# Reshaping a minibinder for a colicin E5 ribonuclease domain

A tryptophan sits in a loop rich in aspartates, a large aromatic landmark in a site that is otherwise mostly charged and polar. It belongs to our target, a colicin E5 ribonuclease domain-containing protein from Campylobacter concisus.

Target sequence: MIYADNDNKLLDNFEFTDKKHANKAIERGWNEKSIENAKQNLIKVGESINRNTGNKSTVYFVDDNQYIVIDNVTNTIVQTSDLNDKDWKVDSGIKNIRSTK

Starting design, a helical minibinder of 93 residues: SIKYFIKLLKFAAKKKGAKKVREVLELLAKNPDLMQDVIDEVIYGSSQIAIYYLKKEAKKKGSPEYEKIYKAFKDLFEDLGEELEEELEEEEN

All structures and binding effects described here are computed predictions, not laboratory measurements. Each variant makes replacements in the binder and is compared with the template, the best design up to that point.

## 1. Asp40Lys + Glu41Leu + Ile43Arg

These three replacements in helix 3 are expected to reduce affinity. In the template, Asp40 pairs with target Lys20, Glu41 pairs with target Lys24 and Arg28, and Ile43 rests against target Arg51 and Asn52. The variant cannot be placed reliably, plausibly because it loses two acids and brings two positive charges to a basic surface.

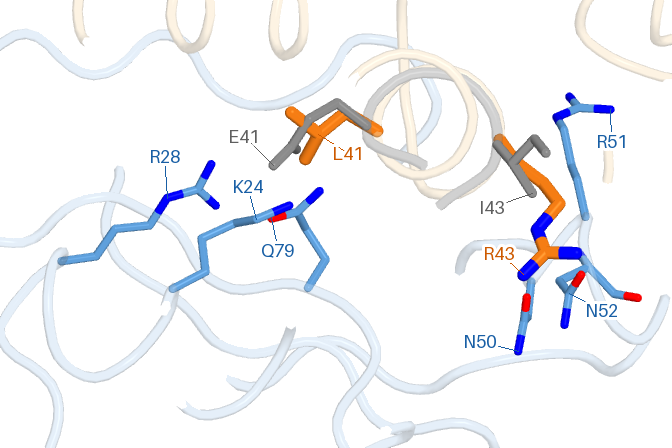
Ile43Arg and Glu41Leu are overlaid on the template's pose near target Lys24, Arg28 and Arg51, with old side chains gray, new ones orange and target residues blue. Only one of the repeated predictions is pictured each time, with dashes for its possible hydrogen bonds; the description keeps to bonds found in a majority of the models.

## 2. Ser46Leu

Ser46Leu underperforms in silico. The serine, in the loop between helices 3 and 4, hydrogen-bonds to target Asp91. With leucine the binding mode becomes uncertain, perhaps because this turn has little room for bulk.

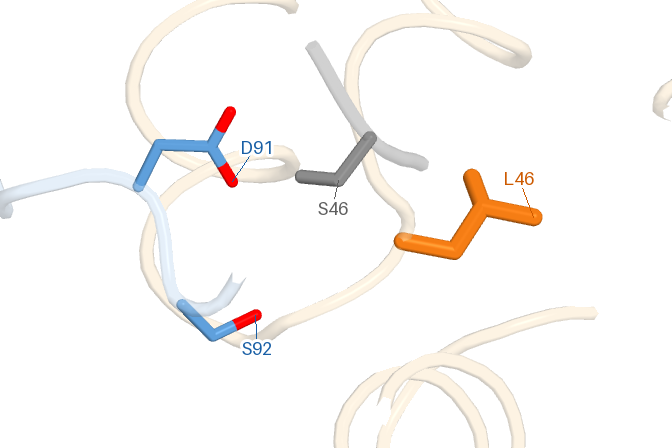
Ser46Leu is overlaid on the template's pose beside target Asp91 and Ser92.

## 3. Tyr44Asn + Ser46Gly + Tyr52Ser

This combination is predicted to be harmful. The template's Tyr44, Ser46 and Tyr52 hydrogen-bond to target Asn52, Asp91 and Asp82, respectively, and both tyrosines add packing. No dependable complex emerges, and the result cannot be assigned to any one replacement.

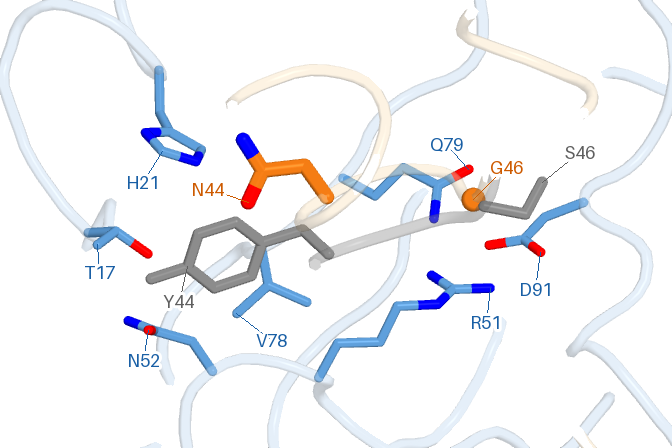
Tyr44Asn and Ser46Gly appear with target His21, Asn52 and Asp91.

## 4. Tyr52Asp

Tyr52Asp is expected to hurt. From helix 4, the tyrosine lies against target Trp88 and hydrogen-bonds to target Asp82. The aspartate's contacts are unresolved, but repulsion from target Asp82 and Asp85 is a reasonable explanation.

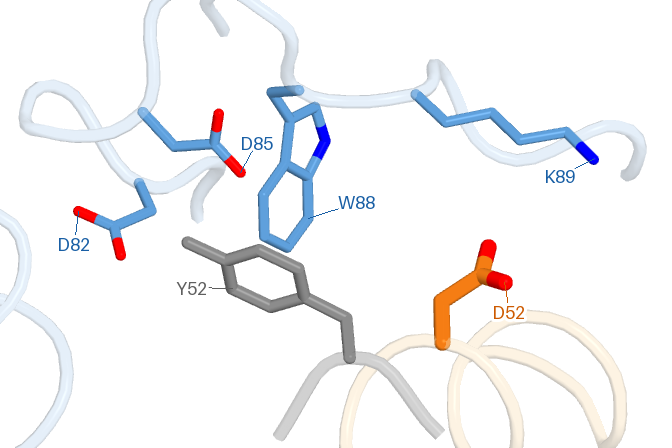
Tyr52Asp is shown near target Asp82, Asp85 and Trp88.

## 5. Tyr44Lys

The Tyr44Lys variant is expected to be a weaker binder. The helix 3 tyrosine nestles among target Thr17, His21, Asn50, Asn52 and Val78, whereas the lysine variant has no trustworthy placement. This pocket may prefer a neutral hydrogen-bonding group, since partly burying a charge is costly.

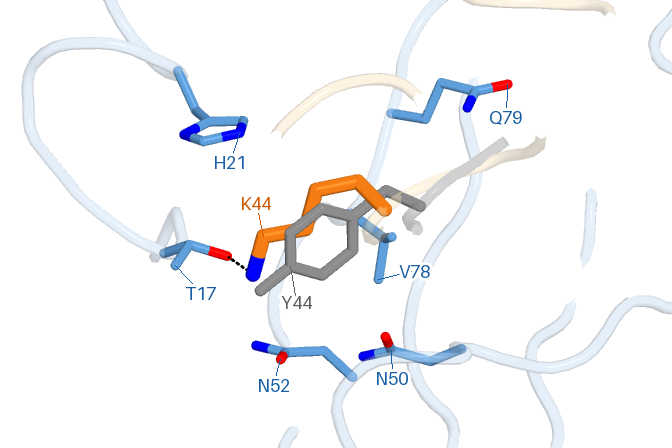
Tyr44Lys is drawn among target His21, Asn52 and Val78.

## 6. Gln48Asn

Gln48Asn outperforms the starting design in silico and becomes the template. The helix 4 glutamine hydrogen-bonds to the backbone of target Lys89 and Val90, while the shorter asparagine keeps no consistent contact. Elsewhere, the backbone of binder Val42 gains a hydrogen bond to target Arg51. The binder may settle differently, but the local contacts do not explain the gain.

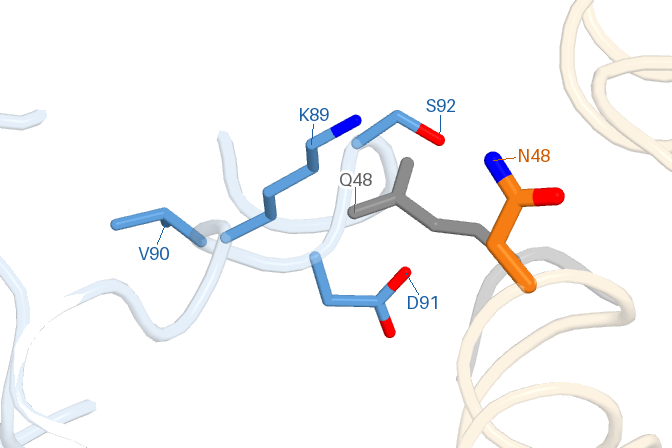
Gln48Asn is shown alongside target Lys89 and Val90.

## 7. Ser1Tyr

Ser1Tyr is predicted to be harmful. The binder's first residue shares a backbone-to-backbone hydrogen bond with target Arg51, and with tyrosine the complex is poorly defined. Tyrosine could make the same bond, so the cause is unclear.

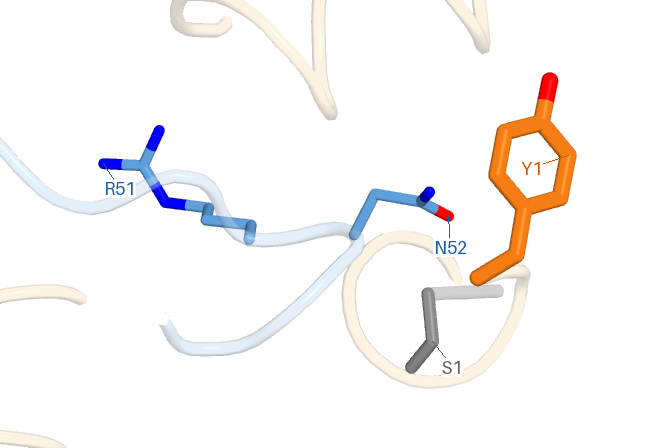
Ser1Tyr appears beside target Arg51 and Asn52.

## 8. Glu85Met

Reduced affinity is expected from Glu85Met. The glutamate reaches from helix 6 to form a salt bridge with target Arg51. Methionine has similar reach but no charge, which may be why the variant finds no convincing fit.

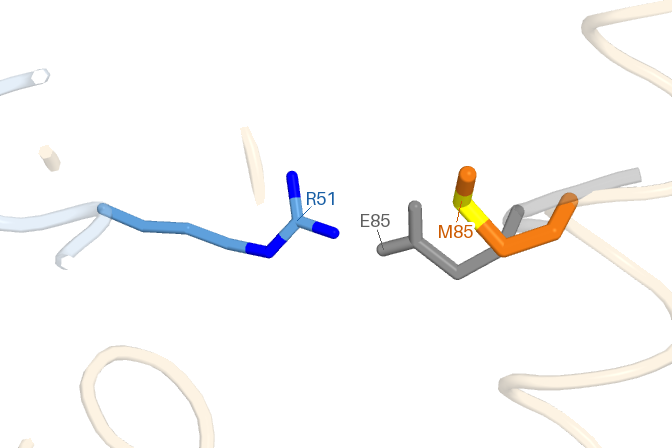
Glu85Met is drawn with target Arg51.

## 9. Tyr4Val + Tyr53Asn + Glu85Ala

This variant underperforms in silico by a wide margin. In the template, Tyr4 of helix 1 and Glu85 both engage target Arg51, while Tyr53 of helix 4 only grazes target Lys24. The new contacts cannot be established. Removing an aromatic ring and a countercharge from the same arginine is a plausible cause, though the individual effects are not separated.

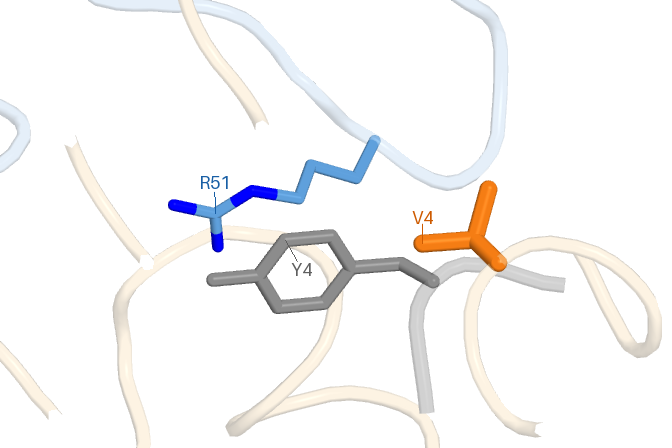
Tyr4Val is overlaid on the template's pose next to target Arg51.

## 10. Tyr44Asn + Ser46Gly + Ile49Ala

Together these replacements are expected to enhance affinity greatly, and all three enter the template. Binder Asn44 trades the tyrosine's broad packing for hydrogen bonds to both His21 and Asn52 of the target, and lies against target Val78 and Gln79. Binder Gly46 gives up the bond to target Asp91. In helix 4, Ala49 also leaves that aspartate but stays against target Trp88. Binder Asp40 and Asn48 pick up contacts with target Lys20 and Lys89, respectively.

Variant 3 shares two of these replacements yet fares poorly. Here they accompany binder Asn48, Ala49 and Tyr52, which suggests that their value depends on their neighbours.

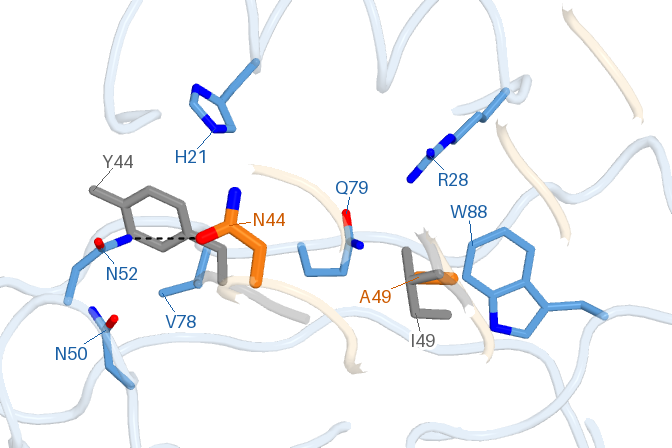
Tyr44Asn and Ile49Ala are shown with target His21, Asn52, Gln79 and Trp88.

## 11. Asp37Leu

Asp37Leu is expected to hurt. A salt bridge from helix 3 to target Lys20 becomes simple packing. New contacts elsewhere, including a salt bridge from binder Asp79 to target Lys89, apparently do not make up for the lost charge pair.

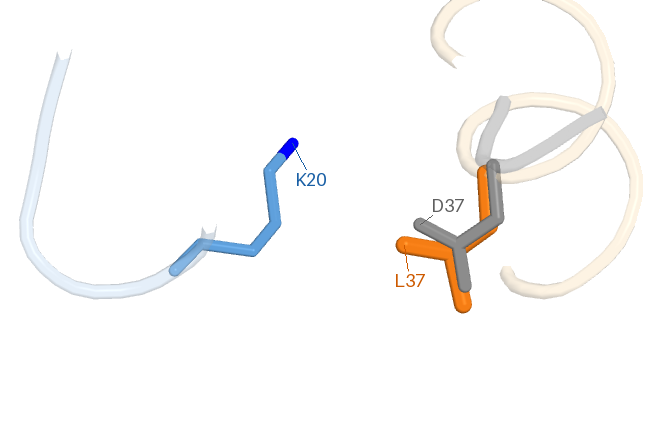
Asp37Leu appears next to target Lys20.

## 12. Gly45Asn + Tyr52Ser + Glu78Gln

A much weaker binder is expected from this trio. Where Gly45 of helix 3 only skims the surface, asparagine hydrogen-bonds to target Gln79 and the backbone of target Thr80. Binder position 52 switches its hydrogen bond from target Asp82 to Asp85, and loop position 78 loses its salt bridge with target Lys89. That loss, or crowding where the glycine was, may outweigh the new bonds.

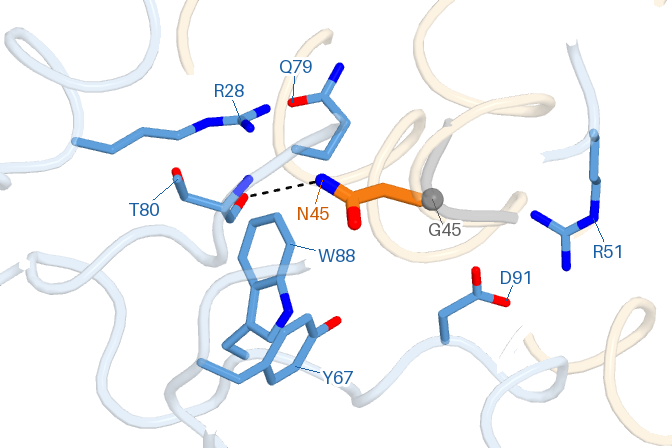
Gly45Asn is drawn among target Gln79, Thr80, Trp88 and Asp91.

## 13. Gly46Ala

Gly46Ala underperforms in silico. Both residues only brush target Arg51 and Asp91, and alanine also approaches target Ser92. Binder Asn48 loses its bond to the backbone of target Val90 as other contacts shift. The turn may favor a backbone shape that glycine adopts more easily.

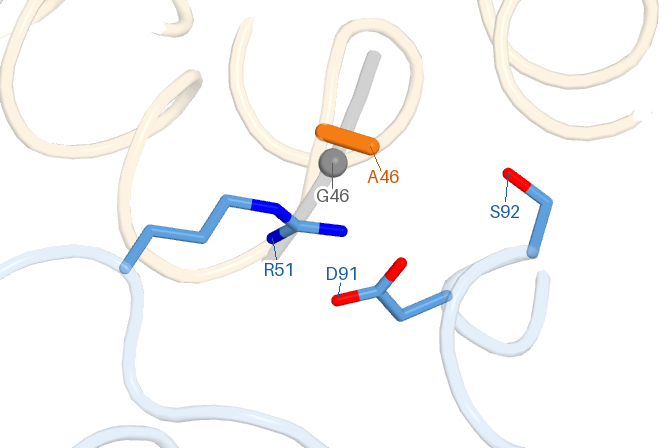
Gly46Ala is shown near target Arg51, Asp91 and Ser92.

## 14. Tyr4Arg + Asp37Glu + Glu78Ser

These replacements are predicted to be very harmful. They put a positive charge where binder Tyr4 meets target Arg51, lengthen the acid paired with target Lys20, and remove an acid paired with target Lys89. The resulting complex is too uncertain to inspect, but poorer charge matching is a likely contributor.

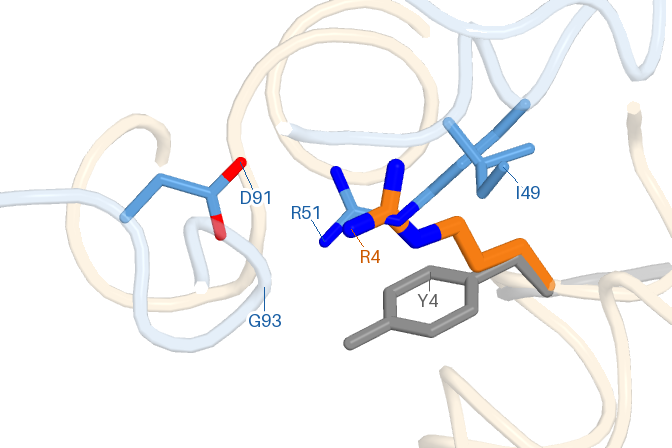
Tyr4Arg is overlaid on the template's pose near target Ile49, Arg51 and Asp91.

## 15. Tyr52Ser

On its own, Tyr52Ser is expected to help, and it joins the template. The tyrosine hydrogen-bonds to target Asp82, whereas serine bonds to target Asp85 and still touches target Trp88. Binder Lys56 and Lys60 gain contacts with target Glu27, and binder Asp40 switches from target Lys20 to His21. The smaller side chain may let helix 4 settle more favorably.

Variant 12 makes this replacement on the same template, so its predicted loss points to Gly45Asn, Glu78Gln or their interplay with the serine.

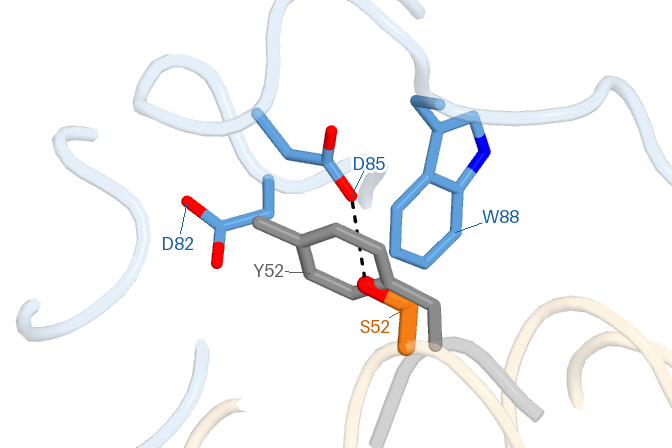
Tyr52Ser appears with target Asp82, Asp85 and Trp88.

## 16. Gly45His + Gly46Asp + Ser52Trp

This set is expected to reduce affinity sharply. Unlike the glycines, binder His45 and Asp46 engage the surface extensively: the histidine bonds to target Arg28, Gln79 and Asp91, and the aspartate to target Ser92. However, Asp46 also lies near the like charge of target Asp91, and binder Trp52 loses the serine's bond to target Asp85. Binder Glu41 loses its bond to target Gln79, and binder Ile43 its packing against target Arg51. The added bulk may displace better contacts than it creates.

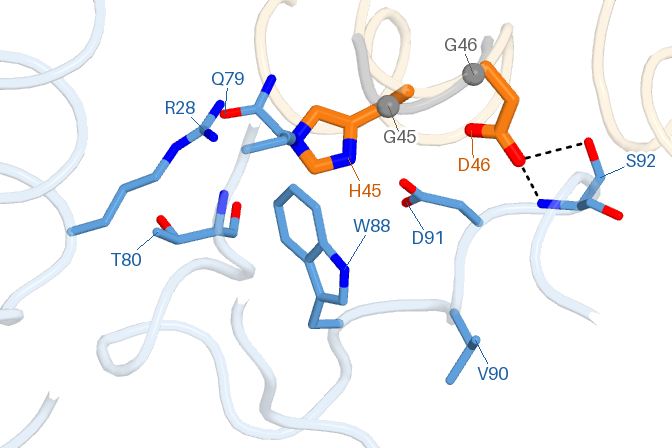
Gly45His and Gly46Asp are drawn with target Arg28, Gln79, Asp91 and Ser92.

## What the target asks of a binder

The best design is variant 15, which carries Tyr44Asn + Ser46Gly + Gln48Asn + Ile49Ala + Tyr52Ser. It far outperforms the start in silico, and its interface is predicted with confidence.

Final sequence: SIKYFIKLLKFAAKKKGAKKVREVLELLAKNPDLMQDVIDEVINGGSNAAISYLKKEAKKKGSPEYEKIYKAFKDLFEDLGEELEEELEEEEN

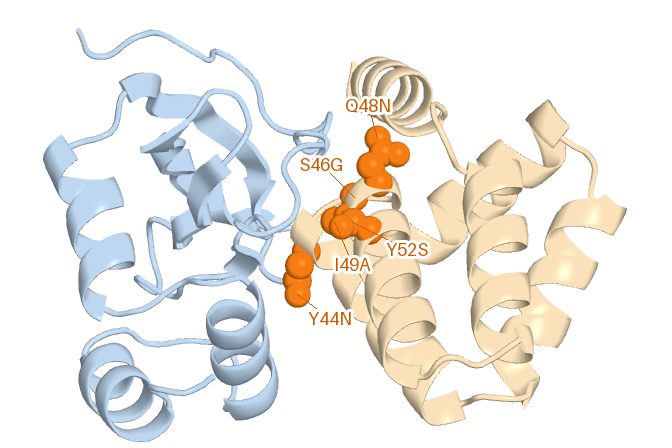
The final complex shows the target in pale blue and the binder in pale orange, with side chains that differ from the start as orange spheres.

The predictions favor acids facing the target's basic residues: binder Asp37 for Lys20, Glu41 for Lys24 and Arg28, Glu78 for Lys89, and Glu85 for Arg51. Single replacements support Asp37 and Glu85. The case for the other two, and for keeping binder Tyr4 and Ile43 against target Arg51, rests on combined replacements. Serine is also preferred to tyrosine at binder position 1.

At the centre of the interface, the predictions favor compact binder residues: a neutral, hydrogen-bonding asparagine at 44, glycines at 45 and 46, asparagine at 48, alanine at 49 against target Trp88, and a small hydroxyl at 52 for target Asp85. These choices appear to depend on one another, since a subset underperforms in the starting design.

The predictions disfavor lysine at binder position 44, aspartate at 52, bulk in the glycine turn, and positive charges aimed at the target's basic patches. Extra hydrogen bonds alone are no sign of higher predicted affinity.